# A minibinder at the surface of a nucleotidyltransferase domain

The target is a nucleotidyltransferase domain-containing protein from Bacillota. Its site spans helices, loops and a stretch of strand, and the binder is an 83-residue helical miniprotein. All structures and binding effects here are computational predictions, with no experimental measurement behind them.

Target sequence: MAETVYTKSELIAVLRDFSREFQIPAVYLFGSYARDEATPESDVDIVIDSRNIHGLLKFERARQYLSSRLGKLIDMISMQAIEDEKDFPYRKSFMLSYLKDRVKIDV

Starting binder: MSKEEKIEKKKKKARKKFKSIKKRYRKIKNEDPKKNKKELMKLRKELLEIAKVYDSKDFSPAEMSLFSRAFSRISRRYEKALQ

This is the structural model for those sequences.
């Protein structure tokens, strides 16, 4: 099945439902979708505030819910993980790109 | 053995298993997934077993993110192997 390229409006609608379902207070889009460079093969890349998601199974269940809704690989990163690791040298390139390109989703 | 020592043993075992899963996946990730269906199924099952053994406080947010990413990629490859 050929993969679609979603508009930001379509992603926002699904991400709002996702936020309500899992009680996620904040979602940021990053990567190719945030830069308006997505292709049919692009992952959907998000950072989430995971304060209300406890455990590996619930975190994976949340990712699977979103992946099923979009038919895409979801690269989901905890905002808490970013805060813990933001100053590590191996994170420098990621942090620069993420902060430059990210789009806060109004959830 | 103390409660803390038992938890650390479980975490160390889980980290070793996760490292093994990543290494095994790396060997096959660029091959035709249909050729590796059985191994992809095993890798996926092993990741699920790790998740079921540990409660939420045994793993950091960074570990949850890494685990979820690996599970996503391996699961997608397995799904392609079934097509």
């Amino acid at each position: 099945m050929a993969e679609t390229v979603y508009t930001k409006s379509e992603l926002i609608a699904v991400l709002r439902d996702f936020s309500r379902e899992f009680q996620i207070p904040a979602v940021y889009l990053f990567g190719s979708y945030a830069r308006d460079e997505a292709t049919p093969e692009s992952d959907v890349d998000i950072v989430i505030d995971s304060r209300n998601i406890h455990g590996l199974l619930k975190f994976e269940r949340a990712r699977q819910y979103l992946s099923s809704r979009l038919g895409k690989l979801i690269d989901m990163i905890s905002m808490q993980a970013i805060e813990d690791e933001k100053d590590f040298p191996y994170r420098k390139s990621f942090m620069l790109s993420y902060l430059k390109d990210r789009v806060k989703i109004d959830v | 053995m103390s409660k803390e020592e038992k938890i650390e043993k479980k975490k160390k075992k889980a980290r070793k298993k996760f490292k093994s899963i990543k290494k095994r996946y790396r060997k096959i990730k660029n091959e035709d997934p249909k050729k590796n269906k059985k191994e992809l199924m095993k890798l996926r099952k092993e990741l699920l077993e790790i998740a079921k053994v540990y409660d939420s406080k045994d793993f950091s947010p960074a570990e949850m993110s890494l685990f979820s990413r690996a599970f996503s990629r391996i699961s997608r490859r397995y799904e392609k192997a079934l097509q």

On the target, Leu56, Leu57 and Phe59 form a hydrophobic patch beside Glu60 and Arg63. The strand carries Asp75, Ile77 and Ser78, with Asp43 and Leu73 toward one end of the site and Gln80, Ala81 and Glu85 toward the other. The binder engages mainly through its third helix. Each variant is built on the working design, the best so far, and compared with it.

## The binder's loop and the face of helix 3

Against the target, the Phe59Lys form is predicted to perform on a par with the working design. The binder's loop phenylalanine rests on target Leu56, whereas lysine finds no lasting partner. That hydrophobic contact appears dispensable here.

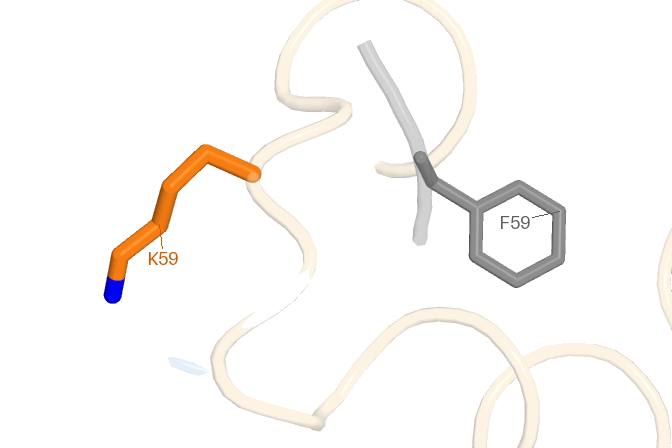
Phe59Lys, with the old binder laid onto the new pose and no target residue near enough to draw; close-ups show old side chains in gray, new ones in orange and target residues in blue. Each close-up shows one of several predicted models, with close polar atoms joined by dashes; the text counts only contacts that most of the models share.

With Ala62Gly, modelled binding holds steady. Both residues only graze target Ala81 and Glu85, so the methyl group probably contributes little.

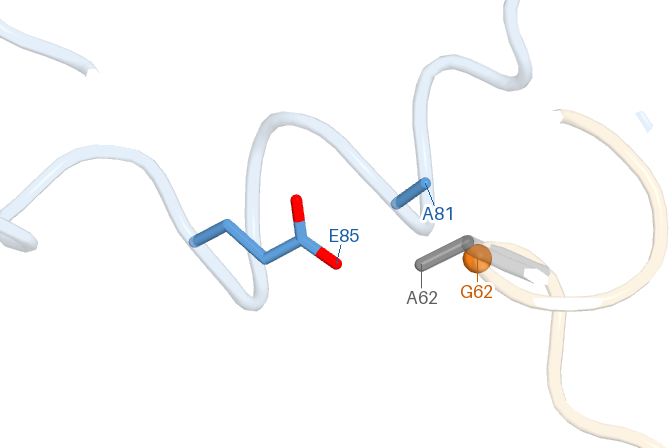
Ala62Gly with target Ala81 and Glu85.

Introducing Lys52Val + Phe71Trp leaves predicted affinity essentially unchanged. Valine gives up the lysine's faint contact with target Leu57. Tryptophan lies against target Glu60 as phenylalanine does, and its ring NH adds a hydrogen bond, without a net gain for the pair.

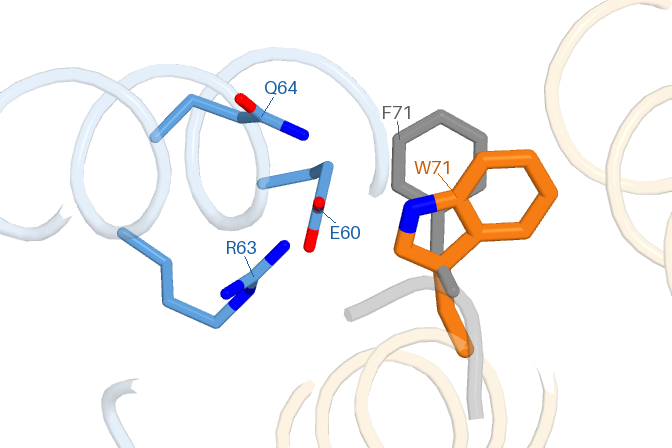
Phe71Trp with target Glu60, Arg63 and Gln64.

Ser72Met is a probable wash in the model. Serine sits against target Arg63, and the longer methionine also reaches Leu73. Extra contact alone is apparently not enough.

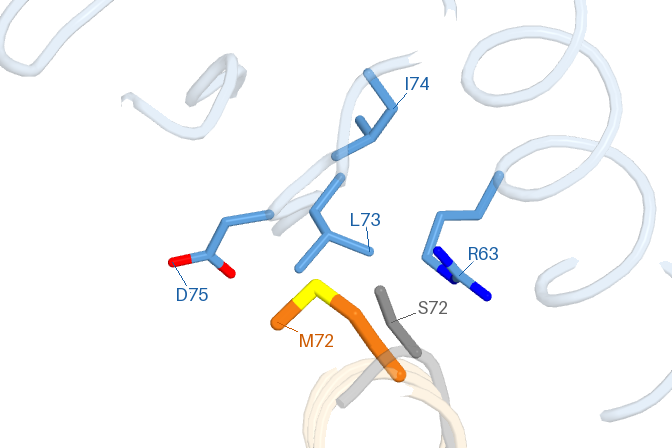
Ser72Met with target Arg63, Leu73, Ile74 and Asp75.

Ala62His + Ser72Lys presumably leaves the binder level with the working design. Histidine turns a glancing contact with target Glu85 into packing and a hydrogen bond. Lysine retains target Arg63, reaches Leu73 and forms a salt bridge with Asp43. These polar gains may only repay the cost of displacing water.

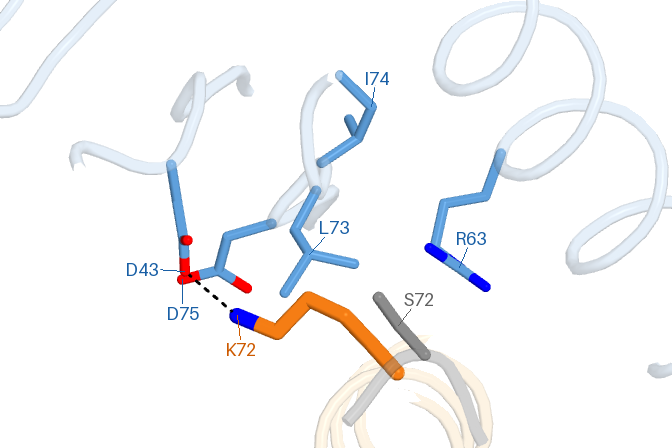
Ser72Lys with target Asp43, Arg63, Leu73, Ile74 and Asp75.

For predicted binding, Arg76Phe is of little consequence. The ring keeps the arginine's contact with target Leu73 and adds target Lys72. Elsewhere, binder Ala51 picks up target Leu56, while binder Met64 leaves Gly55.

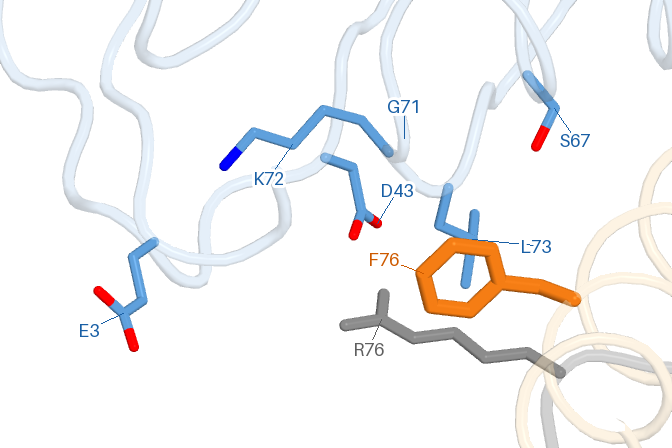
Arg76Phe with target Glu3, Asp43, Ser67, Gly71, Lys72 and Leu73.

## The hydrophobic patch and the tip of helix 3

The Ala51Asn + Ser68Asn form is predicted to perform worse than the working design. Binder Ala51 normally touches target Leu57, and binder Ser68 fits against target Phe59 while hydrogen bonding to Glu60. The variant cannot be placed reliably on the target. Larger polar groups may suit these spots poorly, but the two edits cannot be separated.

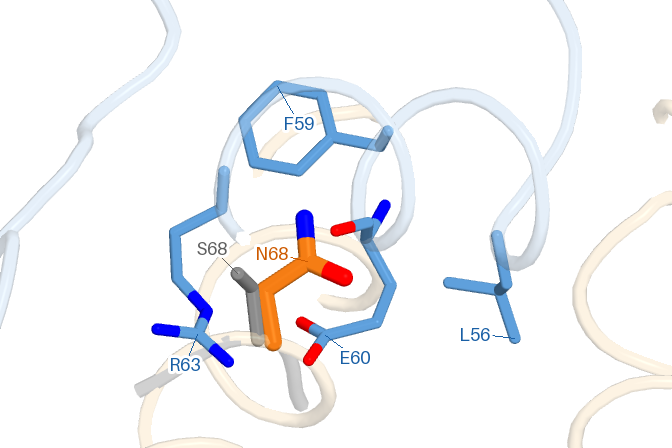
Ser68Asn, laid onto the earlier design's pose, with target Leu56, Phe59, Glu60 and Arg63.

With Ala51Gly, computed binding stays about the same. Alanine's packing against target Leu57 dwindles to a light touch on Leu56 and Leu57, suggesting that this methyl group bears little load.

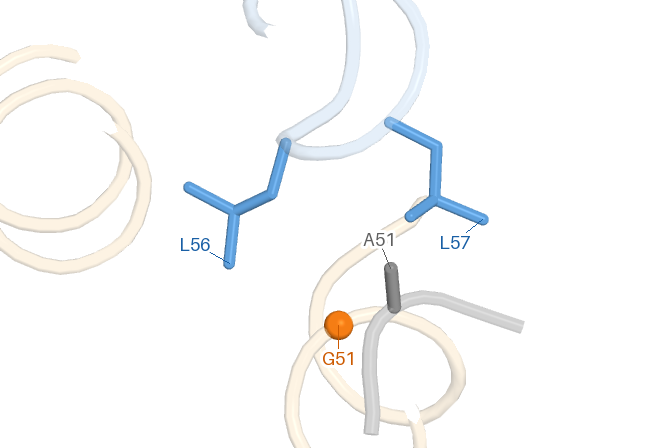
Ala51Gly with target Leu56 and Leu57.

Introducing Pro61Ser makes little difference to predicted affinity. Proline, at the start of helix 3, meets target Gln80 and Ala81, and serine keeps only Gln80. The ring seems optional.

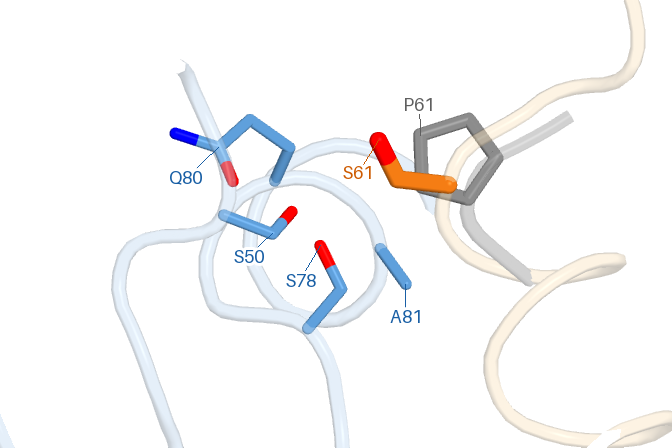
Pro61Ser with target Ser50, Ser78, Gln80 and Ala81.

## Along the target's strand and its acidic residues

Ser72Ala is a probable improvement in the model, and the variant becomes the working design. Alanine keeps serine's contact with target Arg63 and adds Leu73. Methionine and lysine also reach Leu73 without benefit, so that contact is not the whole explanation. A small, nonpolar, helix-favoring residue may simply fit best.

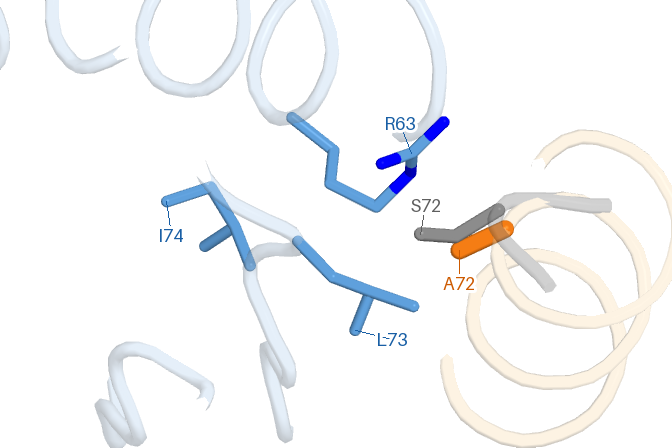
Ser72Ala with target Arg63, Leu73 and Ile74.

Arg69Lys presumably keeps the binder on a par with the working design. Arginine forms a salt bridge with target Asp75 and leans on Ile77, close to the like charge of target Arg91. Lysine lets go of Ile77 but preserves the bridge, so either positive group seems to serve.

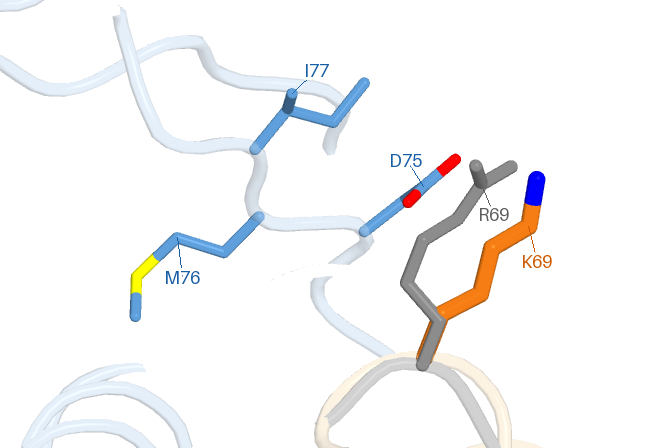
Arg69Lys with target Asp75, Met76 and Ile77.

For predicted binding, Ala62Arg + Arg76Lys is strongly beneficial, and both edits are carried forward. Where alanine only brushes target Glu85, arginine packs against it and forms a salt bridge, despite nearby target Arg91. Lys76 keeps the contacts arginine has in the working design, a bridge to target Asp43 and packing on Leu73. The binder's loop also engages, with Asp55 against target Gly55 and Leu56, and Lys57 against His54. The new bridge is a plausible contributor, but neither edit is tested alone.

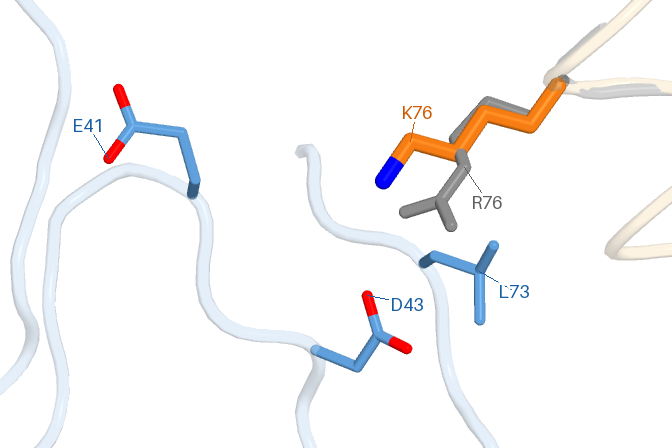
Arg76Lys with target Glu41, Asp43 and Leu73.

## The middle of the interface and neighboring helix 2

The Met64Asn form is predicted to perform far worse than the working design. Methionine spreads across target Ile53, His54, Gly55 and Phe59. Asparagine keeps Phe59 and contacts Leu56, hydrogen bonding to its backbone, but leaves the others. Binder Asp55 also loses its packing on target Gly55 and Leu56, as does binder Ser65 on Ile77. A short amide probably cannot replace the long nonpolar chain.

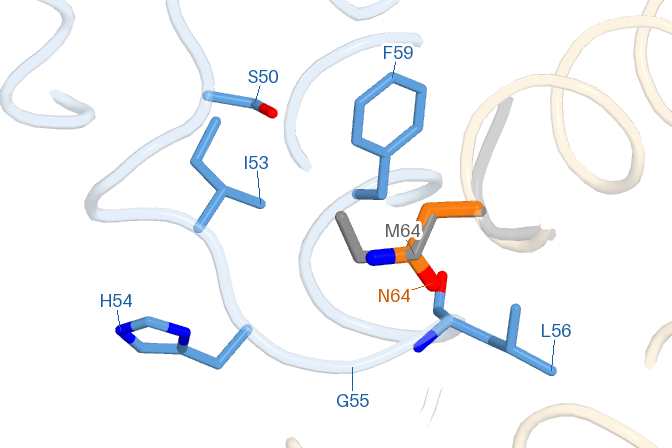
Met64Asn with target Ser50, Ile53, His54, Gly55, Leu56 and Phe59.

With Phe67Leu + Phe71Tyr, modelled binding drops sharply. In the working design, binder Phe67 covers target Leu56 and Glu60, and Phe71 also rests on Glu60. No dependable arrangement emerges for the variant, leaving open whether the lost ring or the added hydroxyl matters more.

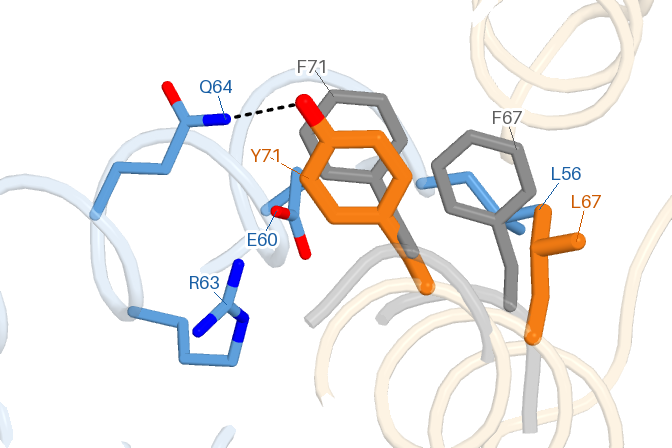
Phe67Leu + Phe71Tyr with target Leu56, Glu60, Arg63 and Gln64.

Introducing Arg69Ala greatly lowers predicted affinity. Alanine has neither the salt bridge to target Asp75 nor the contact with Ile77, and the binder shifts. Its Arg44 and Ser75 now engage target Glu60, while its loop loses contacts with target His54, Leu56 and Leu57. Since lysine is tolerated, the positive charge at 69 likely anchors the pose.

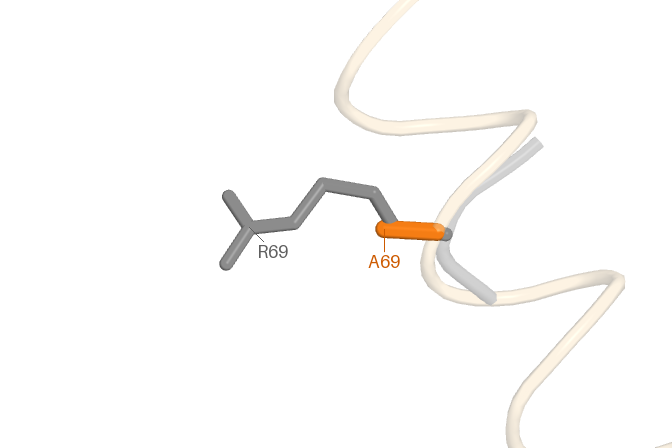
Arg69Ala, with the old binder laid onto the new pose and no target residue near enough to draw.

Phe67Leu + Phe71Ile is a probable large impairment in the model. Leucine holds target Leu56 but loses Glu60, which isoleucine still touches. Binder Ala51 and Tyr54 move onto target Leu56 as binder Asp55 and Phe59 leave it, and binder Lys57 loses His54. Phe67Leu is common to both weakened aromatic variants, which casts suspicion on it without isolating it.

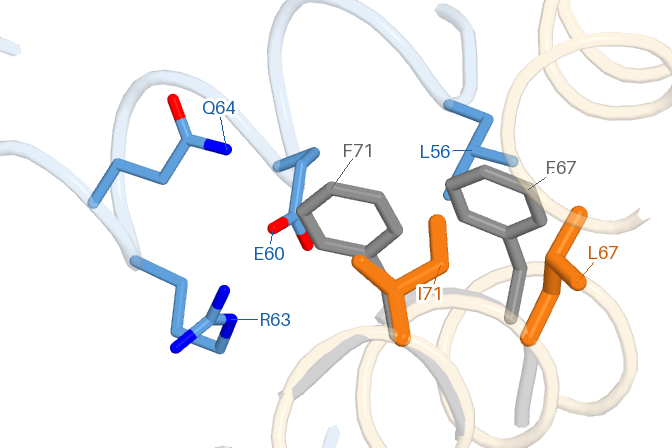
Phe67Leu + Phe71Ile with target Leu56, Glu60, Arg63 and Gln64.

Arg44Met presumably makes the binder superior to the working design, and it is kept. Neither residue at this helix 2 position makes lasting contact with the target, and the only change noted is that binder Met64 slips off target Ile53. The contacts do not explain the gain.

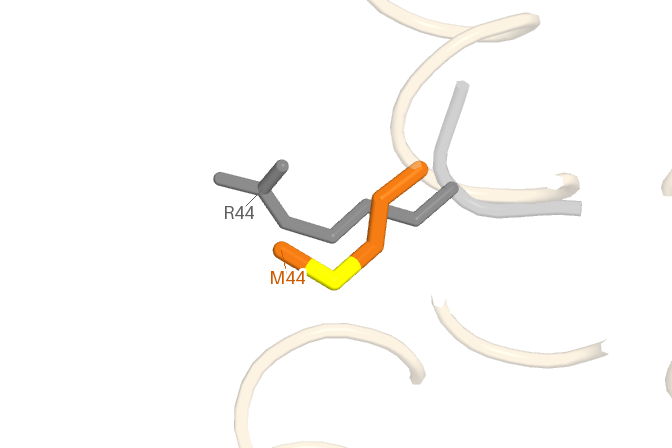
Arg44Met, with no target residue near enough to draw.

For predicted binding, Met64Gln is very harmful. Methionine lies on target His54, Gly55 and Phe59, whereas the glutamine variant has no trustworthy placement. Glutamine is nearly as long, so polarity is a likelier problem than reach.

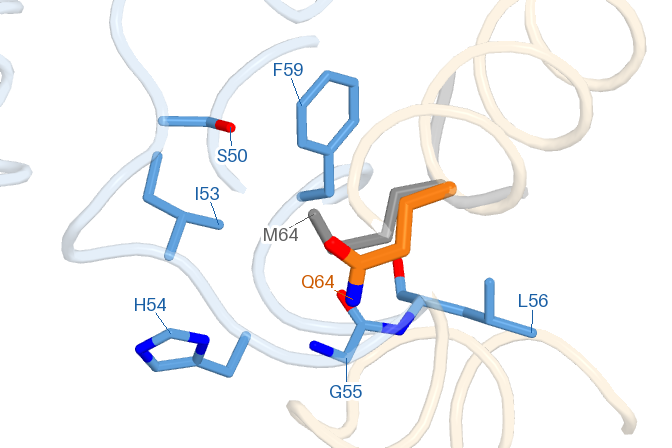
Met64Gln, laid onto the earlier design's pose, with target Ser50, Ile53, His54, Gly55, Leu56 and Phe59.

The Met64Asn + Ser68Ile form is predicted to perform far worse than the working design, and its position on the target is uncertain. It removes both the methionine's nonpolar packing and the serine hydroxyl that bonds to target Glu60. Met64Asn is already damaging alone, so isoleucine's own effect is unknown.

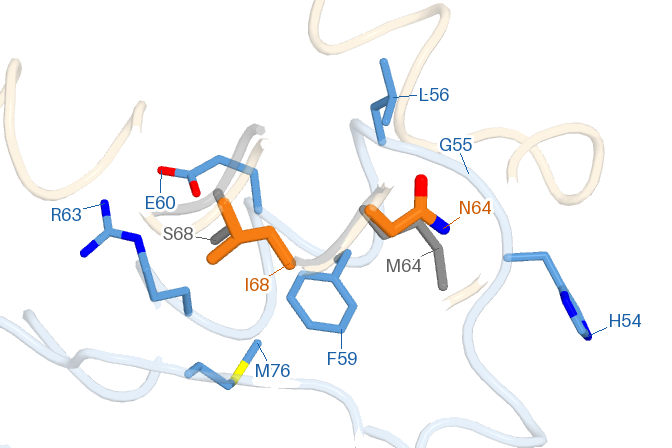
Met64Asn + Ser68Ile, laid onto the earlier design's pose, with target His54, Gly55, Leu56, Phe59, Glu60, Arg63 and Met76.

## What the target asks of a binder

The best design carries Arg44Met + Ala62Arg + Ser72Ala + Arg76Lys. It is predicted to bind far better than the starting binder, with a confidently modelled interface.

Final binder: MSKEEKIEKKKKKARKKFKSIKKRYRKIKNEDPKKNKKELMKLMKELLEIAKVYDSKDFSPREMSLFSRAFARISKRYEKALQ

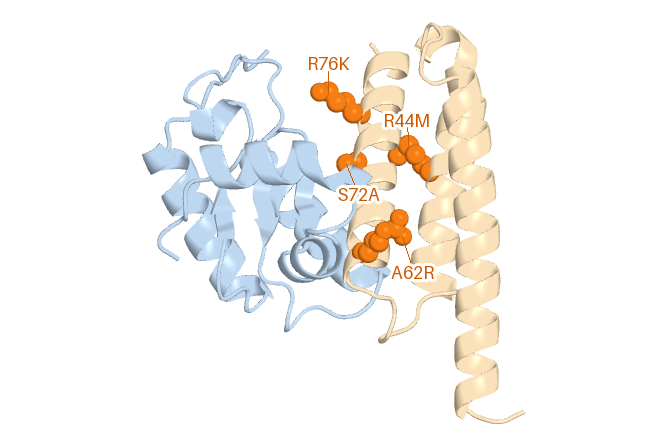
The final complex, with the target in pale blue, the binder in pale orange and side chains that differ from the start as orange spheres.

The predictions favor a helix with a nonpolar center and positive charges facing the target's acids. The clearest needs are methionine at binder position 64, against target His54, Gly55 and Phe59, and arginine or lysine at 69, paired with Asp75. Binder Arg62 and Lys76, favored as a pair, bridge to target Glu85 and Asp43. Alanine is preferred at 72, beside target Arg63 and Leu73, and methionine at 44 helps for unclear reasons.

Aromatic rings at binder positions 67 and 71, over target Leu56 and Glu60, look worth keeping, as does the small Ser68 that bonds to Glu60, though this evidence comes from combined edits. Binder Ser65 and Asp55 supply hydrogen bonds to the target's backbone but are not varied. Positions 51, 59 and 61 tolerate the single edits tried.

The predictions argue against amides at 64, removing the charge at 69, and replacing Phe67 with leucine alongside tyrosine or isoleucine at 71. They give no reason to add bulk at 72 or 76 merely to touch more of the target.